# Mutations in a minibinder modelled against a cyanobacterial acyl-CoA thioesterase

The target was an acyl-CoA thioesterase from Cyanophyceae.

Target sequence: MSEEQQNQPQLPPTDAIDSPSTQLLENWYKYPVRVQPHHTDYAGIVWHGSYIAWMEEARVECLRSIGIQFADLVALGCDLPVVDLSVRYHRSLHLGLPAVVKARMAEVSGVRIKWDYIIESPDSQELYVTAKVTLVALDREKGKIMRQLPASVQDVLSRLSTGVRG

Starting minibinder sequence: GDDPVYELTIRAEIVEDDDDDDRPEVYAYASLRVDTDEPDPHPHGGQSDDEIMEDALRIAARMFAPPNARVHAFFLRRR

Folding the sequences together gives this model.
């Protein structure tokens, strides 16, 4: 029926999330990309920074898809800097080829948000990158880690952890 | 079986300085290693380990800090 693009109504998933703190989304948000010349080194091979930029783009679009607009966070004075990044490079990706960045919010603990990533060919036959990224909520004006996520973000995440999306 | 895997790690500490400095200090630590004993490859072309580490430090300086932060980036060898 529908793809894995989940604007899912309310069908409960198959027991996939018993623990509310382990994984907030079952489905991967898919962000398609195509390798352009500026993504590559002199040999036409994607350099490591391009993957990281794509992961950031995918993260922003994933948040937007669940009701969290990055511009609204900035307007509230909340930054989400990366504080931990681990990227594993499995195979090279070449100029002109398509790929899909799959992003998933894996865990929220206080003001820390952990993300999982997979970058693969559109048919899932070639694995290029896997990654984990941790963000922390920072008060932009004070330059200090926030004591809690903004209320609007907490509301969205609360609905996800109960398996209900409005 | 598995292909060799390069792993880049960057971890950042945000130091909340309350003195006369309005800019937060960020200390970023980057390392690059191979998870297997396989000696190859460079999945990002022919860049040397030093070039990869320099790029990782540049990425840390641009992506890990809040705007206006003073970023100090270091790489860790043999991790």
């Amino acid at each position: 029926m529908s793809e894995e693009q989940q604007n899912q109504p309310q069908l409960p998933p198959t027991d996939a999330i018993d623990s509310p703190s382990t994984q907030l989304l079952e489905n991967w948000y898919k962000y398609p990309v195509r390798v352009q010349p500026h993504h590559t080194d002199y040999a036409g091979i994607v350099w490591h920074g391009s993957y990281i930029a794509w992961m950031e783009e995918a993260r922003v679009e994933c948040l937007r898809s669940i009701g969290i607009q990055f511009a609204d966070l900035v307007a509230l004075g909340c930054d989400l800097p990366v504080v931990d990044l681990s990227v594993r490079y499995h195979r090279s990706l070449h100029l002109g080829l398509p790929a899909v960045v799959k992003a998933r919010m894996a865990e929220v603990s206080g003001v820390r948000i952990k993300w999982d990533y997979i970058i693969e060919s559109p048919d899932s036959q070639e694995l290029y990158v896997t990654a984990k990224v941790t963000l922390v909520a920072l008060d932009r004006e004070k330059g200090k880690i926030m004591r809690q996520l903004p209320a609007s973000v907490q509301d969205v995440l609360s609905r996800l952890s109960t398996g209900v999306r409005g | 079986g598995d292909d060799p895997v390069y792993e880049l790690t960057i971890r950042a500490e945000i130091v909340e300085d309350d003195d006369d400095d309005d800019r937060p200090e960020v200390y970023a630590y980057a390392s690059l290693r191979v998870d297997t004993d396989e000696p190859d490859p460079h999945p990002h072309g022919g860049q040397s380990d030093d070039e990869i580490m320099e790029d990782a430090l540049r990425i840390a300086a641009r992506m890990f800090a809040p705007p206006n932060a003073r970023v100090h980036a270091f790489f860790l060898r043999r991790r």

The structures came from a prediction model, and each mutation's effect was worked out by comparing the model's interface scores; nothing here was measured.

## D3E, G46A and P67M

The first mutant changed three loop residues of the starting design, the first incumbent: D3E, G46A and P67M. It was superior by the score and became the new incumbent. Asp3 had made no lasting contact, whereas Glu3 lightly touched the target's His90 and Arg91. Ala46 settled against target Tyr42, which Gly46 had only grazed. Pro67 had rested on target Arg140; Met67 instead met target Pro81 and Leu138, a plausible gain for a flexible, nonpolar side chain. Elsewhere, binder Asp55 reached target Trp47 and binder Met63 reached target Val82, while binder Pro43 lost target Tyr89 and Arg91. The three mutations were not separated.

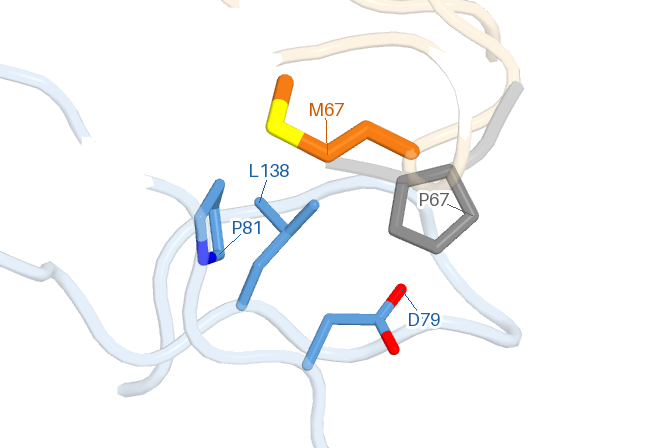
P67M, with the old side chain in gray, the new one in orange and target residues Asp79, Pro81 and Leu138 in blue. Each close-up shows one of several predicted models, with close polar atoms joined by dashes; the text follows the consensus of the predictions, so the two can differ.

## D2N, V5L and P66S

D2N, V5L and P66S, all in loops, were combined next. The calculation put this mutant level with the incumbent, which was retained. Asn2 and Ser66 gained hydrogen bonds from their own backbones to the target's His90 and Arg140, and Leu5 formed a backbone-backbone hydrogen bond with target Tyr89. Binder Pro4 also came to rest on target Arg88 and His90, and binder Gln47 on target Trp47, but binder Asp55 lost Trp47. The new contacts alone would have suggested a gain, so they do not explain the result.

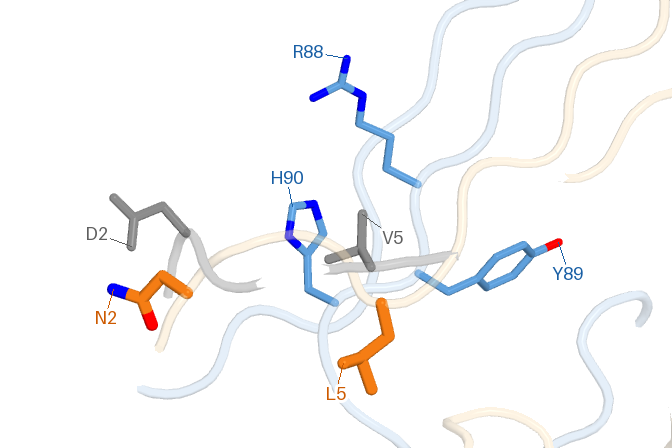
V5L and D2N beside target residues Arg88, Tyr89 and His90.

## L8I, T9S, H44L and Q47P

This mutant carried L8I and T9S in the first strand, with H44L and Q47P in a loop. It was predicted to boost binding and replaced the incumbent. Residue 8 kept its backbone-backbone hydrogen bond with target Val87, but Ile8 also lay against target His48 and Tyr89, which Leu8 had not. Binder Tyr6 gained both packing and a hydrogen bond at His48. Ser9 touched target Leu85 and Ser86 as lightly as Thr9 had, and positions 44 and 47 had only slight contacts before and after. Better nonpolar contact from Ile8 may have contributed, though the mutations were not tested singly.

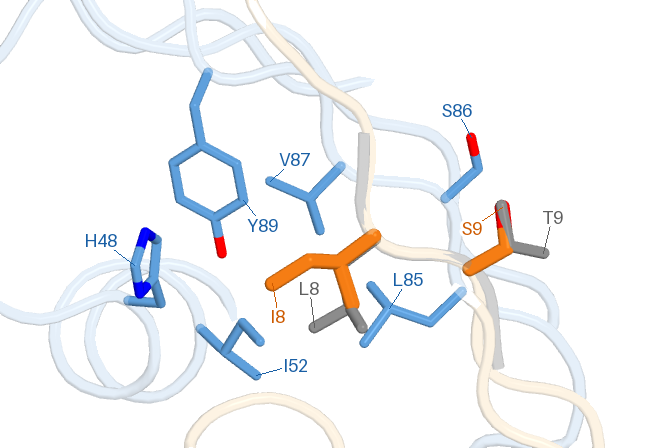
L8I and T9S near target residues His48, Ile52, Leu85, Ser86, Val87 and Tyr89.

## I14Y, R23D and P24N

I14Y, at the end of the first strand, was joined by the loop mutations R23D and P24N. The mutant scored far below the incumbent and was dropped. Tyr14 kept target Ile145 but lost target Leu138. Asp23 lost the arginine's hydrogen bond to the backbone of target Glu141 and its contact with target Lys142, and Asn24 lost the proline's contacts with target Gly143 and Lys144. The pose also shifted, costing binder Ile52 its contact with His48, and Asp55 and Ile59 theirs with Trp47. Replacing nonpolar Pro24 with polar Asn may have been one of several causes.

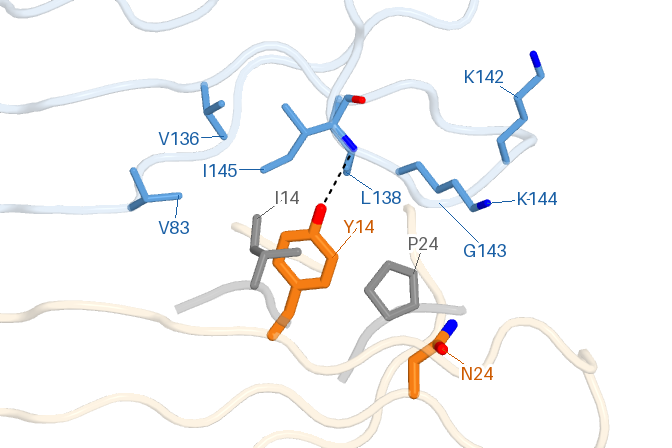
I14Y and P24N near target residues Val83, Val136, Leu138, Lys142, Gly143, Lys144 and Ile145.

## E7Y, P24E and I52S

Here E7Y fell in the first strand, P24E in a loop and I52S in the first helix. Binding was predicted to diminish greatly, and the incumbent stayed. In that incumbent, Glu7 formed a hydrogen bond with target Ser86 and a salt bridge with target Arg88, Pro24 met Gly143 and Lys144, and Ile52 lay on His48. The model gave no reliable placement for the mutant, so its new contacts cannot be read. Tyrosine lacks the negative charge that glutamate offered Arg88, which may have mattered.

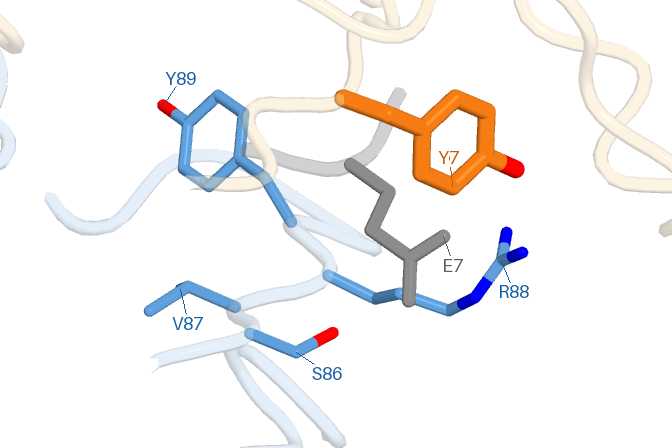
E7Y near target residues Ser86, Val87, Arg88 and Tyr89.

## I8L, P24L and I52V

I8L reversed an earlier change in the first strand, while P24L altered a loop and I52V the first helix. The calculation strongly disfavored the mutant, and it was not carried forward. Leu8 retained the backbone bond with Val87 but lost the target's His48 and Tyr89. Leu24 only grazed Gly143, and Val52 no longer held His48, perhaps because valine is shorter than isoleucine. Binder Tyr6 lost its hydrogen bond to His48, Ile14 lost Leu138, and Arg23 lost its bond to Glu141. A new salt bridge between binder Arg62 and target Glu56 did not offset these losses.

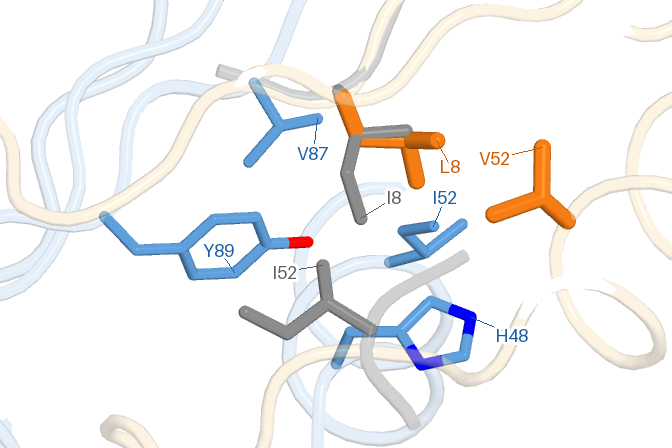
I8L and I52V near target residues His48, Ile52, Val87 and Tyr89.

## P66S, A73V and F75A

P66S sat in a loop, and A73V and F75A in the third strand. This mutant was favored by the calculation and became the incumbent. None of the three positions had held the target before; afterwards Ser66 merely brushed Arg140, and Val73 and Ala75 remained out of contact. Binder Glu3 gained target Arg91 and Met67 regained Leu138, while Ile14 lost Ile145 and Arg23 lost Glu141 and Lys142. These mixed changes do not explain the improvement.

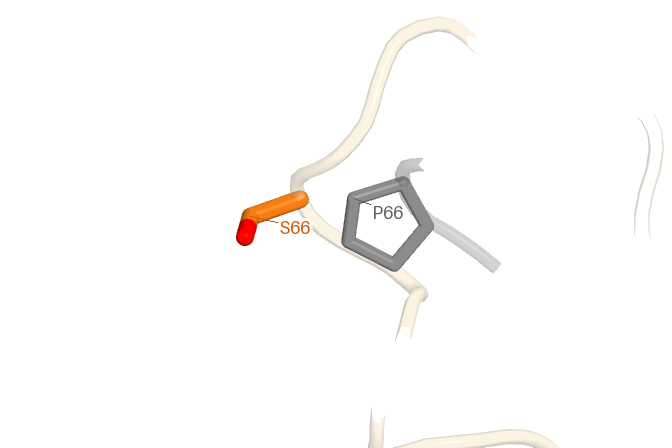
P66S, with no target residue close enough to be drawn.

## E3M, E7A, A12S and S66T

E3M and S66T changed loops, and E7A and A12S the first strand. The mutant was far inferior by the score, so the incumbent stood. Glu3 had met target Arg91 and formed hydrogen bonds with the side chain and backbone of target Ser92; Met3 only skimmed Ser92. Ala7 stayed against Arg88 but lost the hydrogen bond to Ser86. Ser12 added hydrogen bonds at target Val83 and Asp84, and Thr66 traded a light touch on Arg140 for one on Asp79. Binder Arg58 and Ile59 also lost Trp47. Methionine and alanine cannot replace glutamate's side-chain hydrogen bonds, a likely part of the cost.

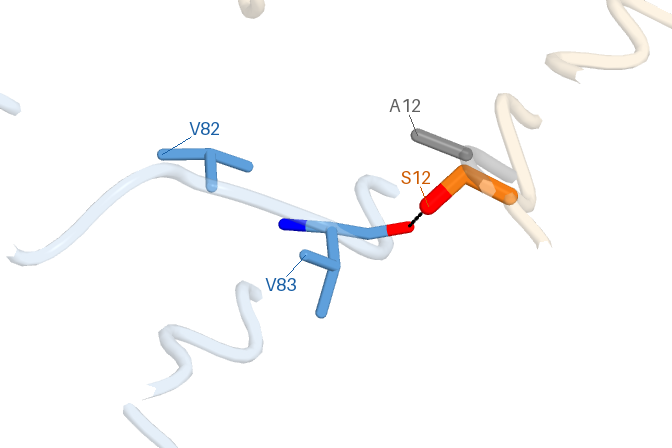
A12S near target residues Val82 and Val83.

## Y6E, D17Y, D55V and I59V

Y6E lay in the first strand, D17Y in a loop, and D55V and I59V in the first helix. Together they were expected to hurt binding badly, and they were discarded. Glu6 preserved the hydrogen bond to His48 and the contacts with Tyr89, but not the tyrosine's packing against His48. Val55 lost its hydrogen bond to His48 and its contact with Trp47. Val59 kept Ile52 but lost Trp47, His48 and Gly49, consistent with its smaller side chain. Tyr17 grazed Lys144 just as Asp17 had. Binder Glu3 also lost Ser92, and Val5 lost His90.

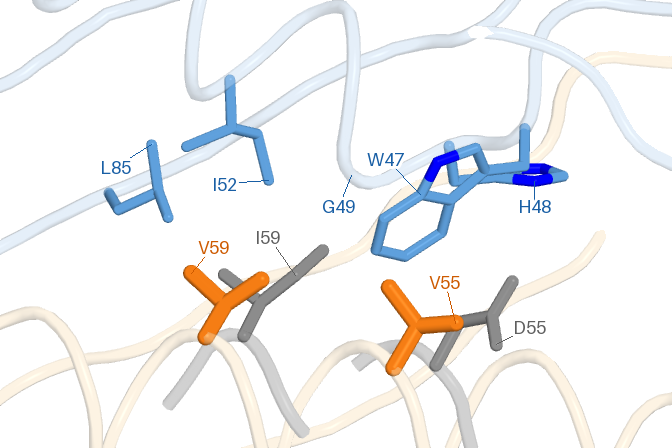
I59V and D55V near target residues Trp47, His48, Gly49, Ile52 and Leu85.

## D2N, V5L and Y6A

Two loop mutations, D2N and V5L, accompanied Y6A in the first strand. The result scored far below the incumbent, which was kept. Asn2 made no lasting contact, and Leu5 stayed on His90 as Val5 had. Ala6 kept its backbone bond and contact with Tyr89 but lost both the hydrogen bond and the packing at His48. Alanine has neither the aromatic ring nor the hydroxyl of tyrosine, a plausible reason for the drop. Binder Glu3 also lost Ser92, despite a new salt bridge from Glu7 to Arg88 and contact between Leu44 and Tyr89.

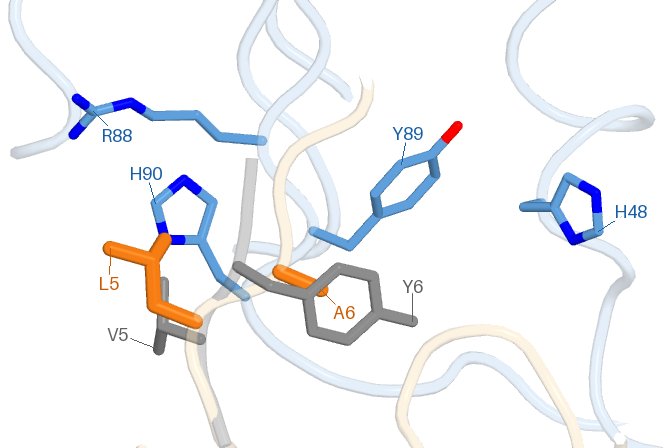
Y6A and V5L near target residues His48, Arg88, Tyr89 and His90.

## D2N, Y6A and I8L

D2N in the loop was paired with Y6A and I8L in the first strand. The mutant was predicted to bind far less well and was set aside. Both strand changes removed contact with His48, and Leu8 also lost Tyr89, although the backbone bonds to Tyr89 and Val87 survived. Asn2 only brushed His90. As the pose shifted, binder Pro4 gained Arg88 and His90, and Val5 a backbone bond with Tyr89, but Glu3 lost Arg91 and its hydrogen bonds to Ser92. Reduced nonpolar contact around His48 may explain part of the decline.

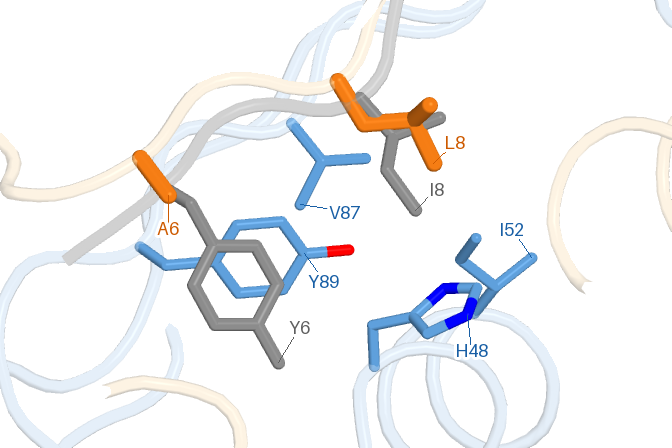
I8L and Y6A near target residues His48, Ile52, Val87 and Tyr89.

## V5L, Y6A, E16P and F64Q

V5L and E16P were loop mutations, Y6A was in the first strand and F64Q in the first helix. By the score this mutant was far inferior, leaving the incumbent in place. Ala6 again lost His48. Pro16 lost the glutamate's contact with Lys144 and its hydrogen bond to the backbone of Ile145, while Gln64 lost the phenylalanine's hold on Pro81 and Val82. Leu5 gained a backbone bond with Tyr89, but the pose shifted and Glu3 lost Arg91 and its Ser92 bonds. Proline's lack of a charged side chain may have contributed at position 16.

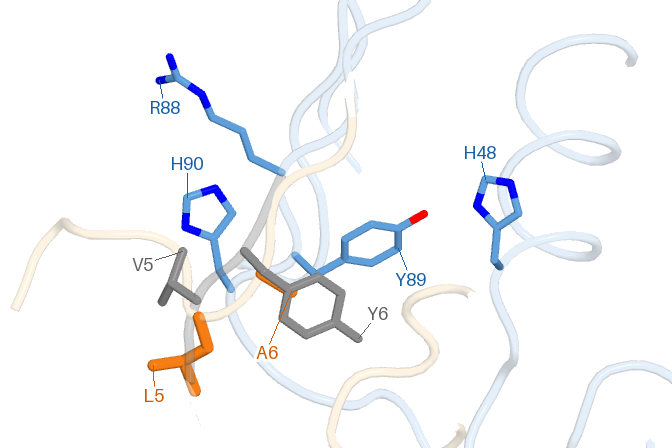
Y6A and V5L near target residues His48, Arg88, Tyr89 and His90.

## I8L, A61R and M63I

I8L in the first strand was combined with A61R and M63I in the first helix. Binding was predicted to fall sharply, and the mutant was rejected. Leu8 once more kept Val87 and lost His48 and Tyr89. Position 61 was out of contact before and after, and Ile63 still met Val82. Binder Glu7 gained a salt bridge with Arg88, but Glu3 lost Arg91 and its hydrogen bonds to Ser92. Leucine and isoleucine are equally nonpolar, so side-chain shape may matter at position 8.

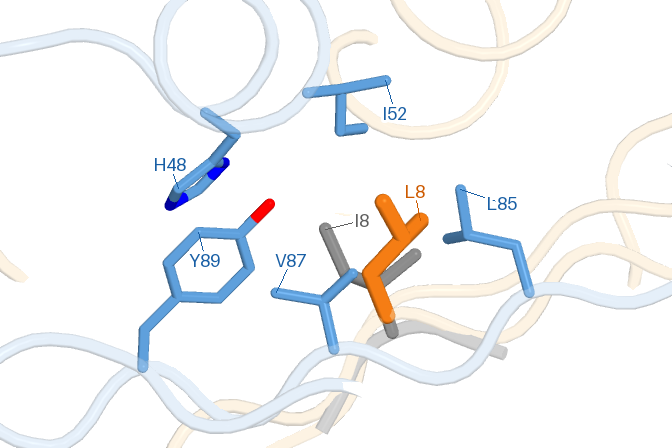
I8L near target residues His48, Ile52, Leu85, Val87 and Tyr89.

## V5L, I8L and M63I

V5L in the loop joined I8L in the strand and M63I in the helix. The calculation disfavored this mutant by a wide margin; the incumbent was unchanged. Leu5 kept His90 and added a backbone bond with Tyr89, and Ile63 retained Val82. Leu8 again lost His48 and Tyr89, which may have outweighed that gain. Binder Glu3 lost Ser92's side-chain hydrogen bond and packing, and binder Asp35 its salt bridge with Arg88.

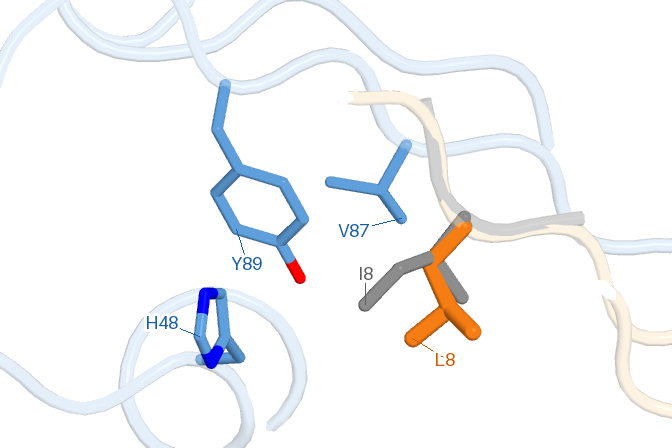
I8L near target residues His48, Val87 and Tyr89.

## E3I, I8M, I59L and M63G

E3I changed a loop, I8M the first strand, and I59L and M63G the first helix. The mutant scored below the incumbent and was not adopted. Ile3 lost all of the glutamate's contacts with Arg91 and Ser92, as expected of a side chain without hydrogen-bonding groups. Met8 held Val87 but lost His48 and Tyr89. Leu59 exchanged Trp47, His48, Gly49 and Ile52 for Val82, while Gly63 only grazed Pro81 and Leu138. The pose shifted: binder Tyr6 lost His48 and Val5 lost His90, while Pro4 gained Arg88 and His90, and Glu7 a salt bridge with Arg88.

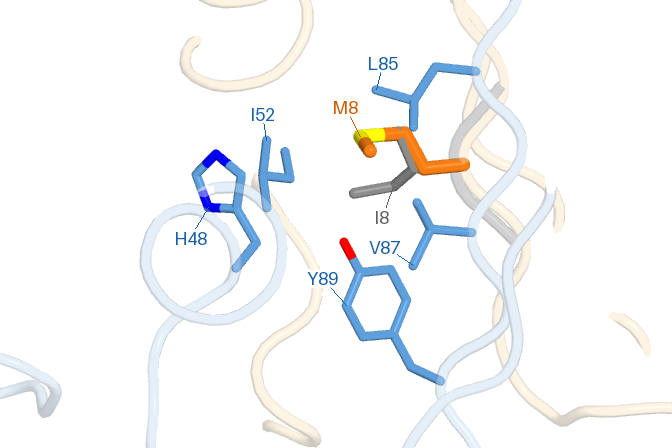
I8M near target residues His48, Ile52, Leu85, Val87 and Tyr89.

## D17S, D37P and A65E

All three mutations, D17S, D37P and A65E, were in loops. The mutant was rated about equal to the incumbent, which therefore remained. Ser17 grazed Lys144 as Asp17 had, and positions 37 and 65 lay out of contact with either residue. Binder Glu3 lost its packing on Ser92. The near-absence of target contact at the mutated sites probably explains the small effect.

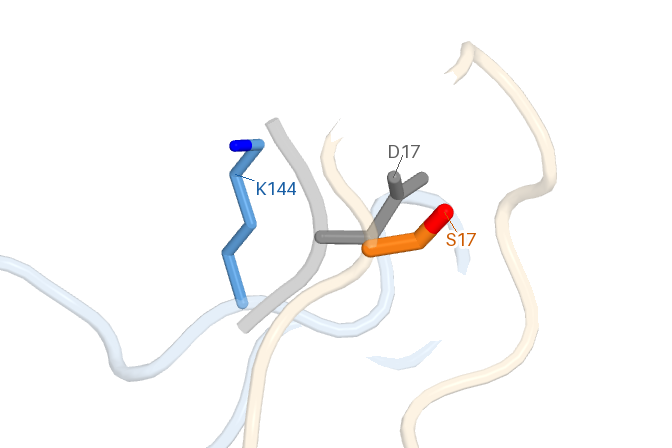
D17S near target residue Lys144.

## The best design

The best design overall was the mutant that introduced P66S, A73V and F75A, which also carried D3E, L8I, T9S, H44L, G46A, Q47P and P67M. It was predicted to be far superior to the starting design.

Best minibinder sequence: GDEPVYEISIRAEIVEDDDDDDRPEVYAYASLRVDTDEPDPHPLGAPSDDEIMEDALRIAARMFASMNARVHVFALRRR

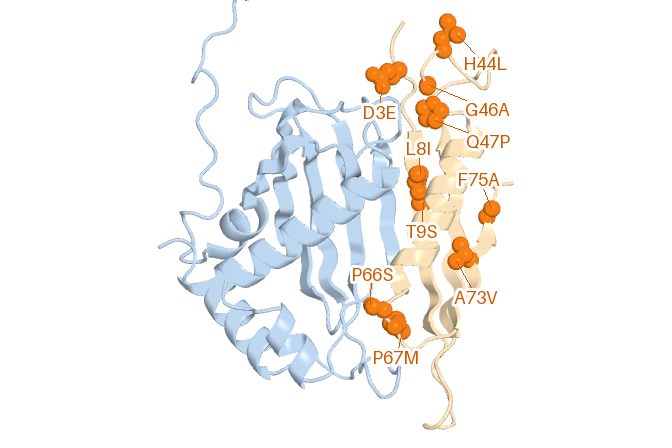
The whole final complex, with the target in pale blue, the binder in pale orange and the side chains that differ from the start as orange spheres.

## What this target wants from a binder

The predictions favor a binder strand paired with target residues Val83 to Tyr89, with side chains that also reach His48. At binder position 6 they favor tyrosine: alanine and glutamate both lost its packing on His48, and every mutant carrying them scored far lower. At position 8 they favor isoleucine, since leucine and methionine kept the backbone bond to Val87 but lost His48 and Tyr89. These changes always came with others, so neither position's share is settled.

Glutamate appears suited to position 3, where it meets Arg91 and Ser92, and to position 7, near Ser86 and Arg88. Replacements that cannot form those hydrogen bonds are best avoided, with the same caution about combined mutations. Glu16, beside Lys144 and Ile145, also seems worth keeping, though only proline was tried there.

On the helix, the predictions favor large nonpolar side chains at positions 52 and 59, facing His48 and Trp47, and Phe64 against Pro81 and Val82. Asp55 adds a hydrogen bond to His48. Trimming these residues or changing their polarity accompanied large predicted losses. Met67 suits the nonpolar patch of Pro81 and Leu138, while Ile14 and Pro24 cover the neighboring edge. Positions 17, 37 and 65 tolerated change and offer freedom, but little evident route to stronger predicted binding.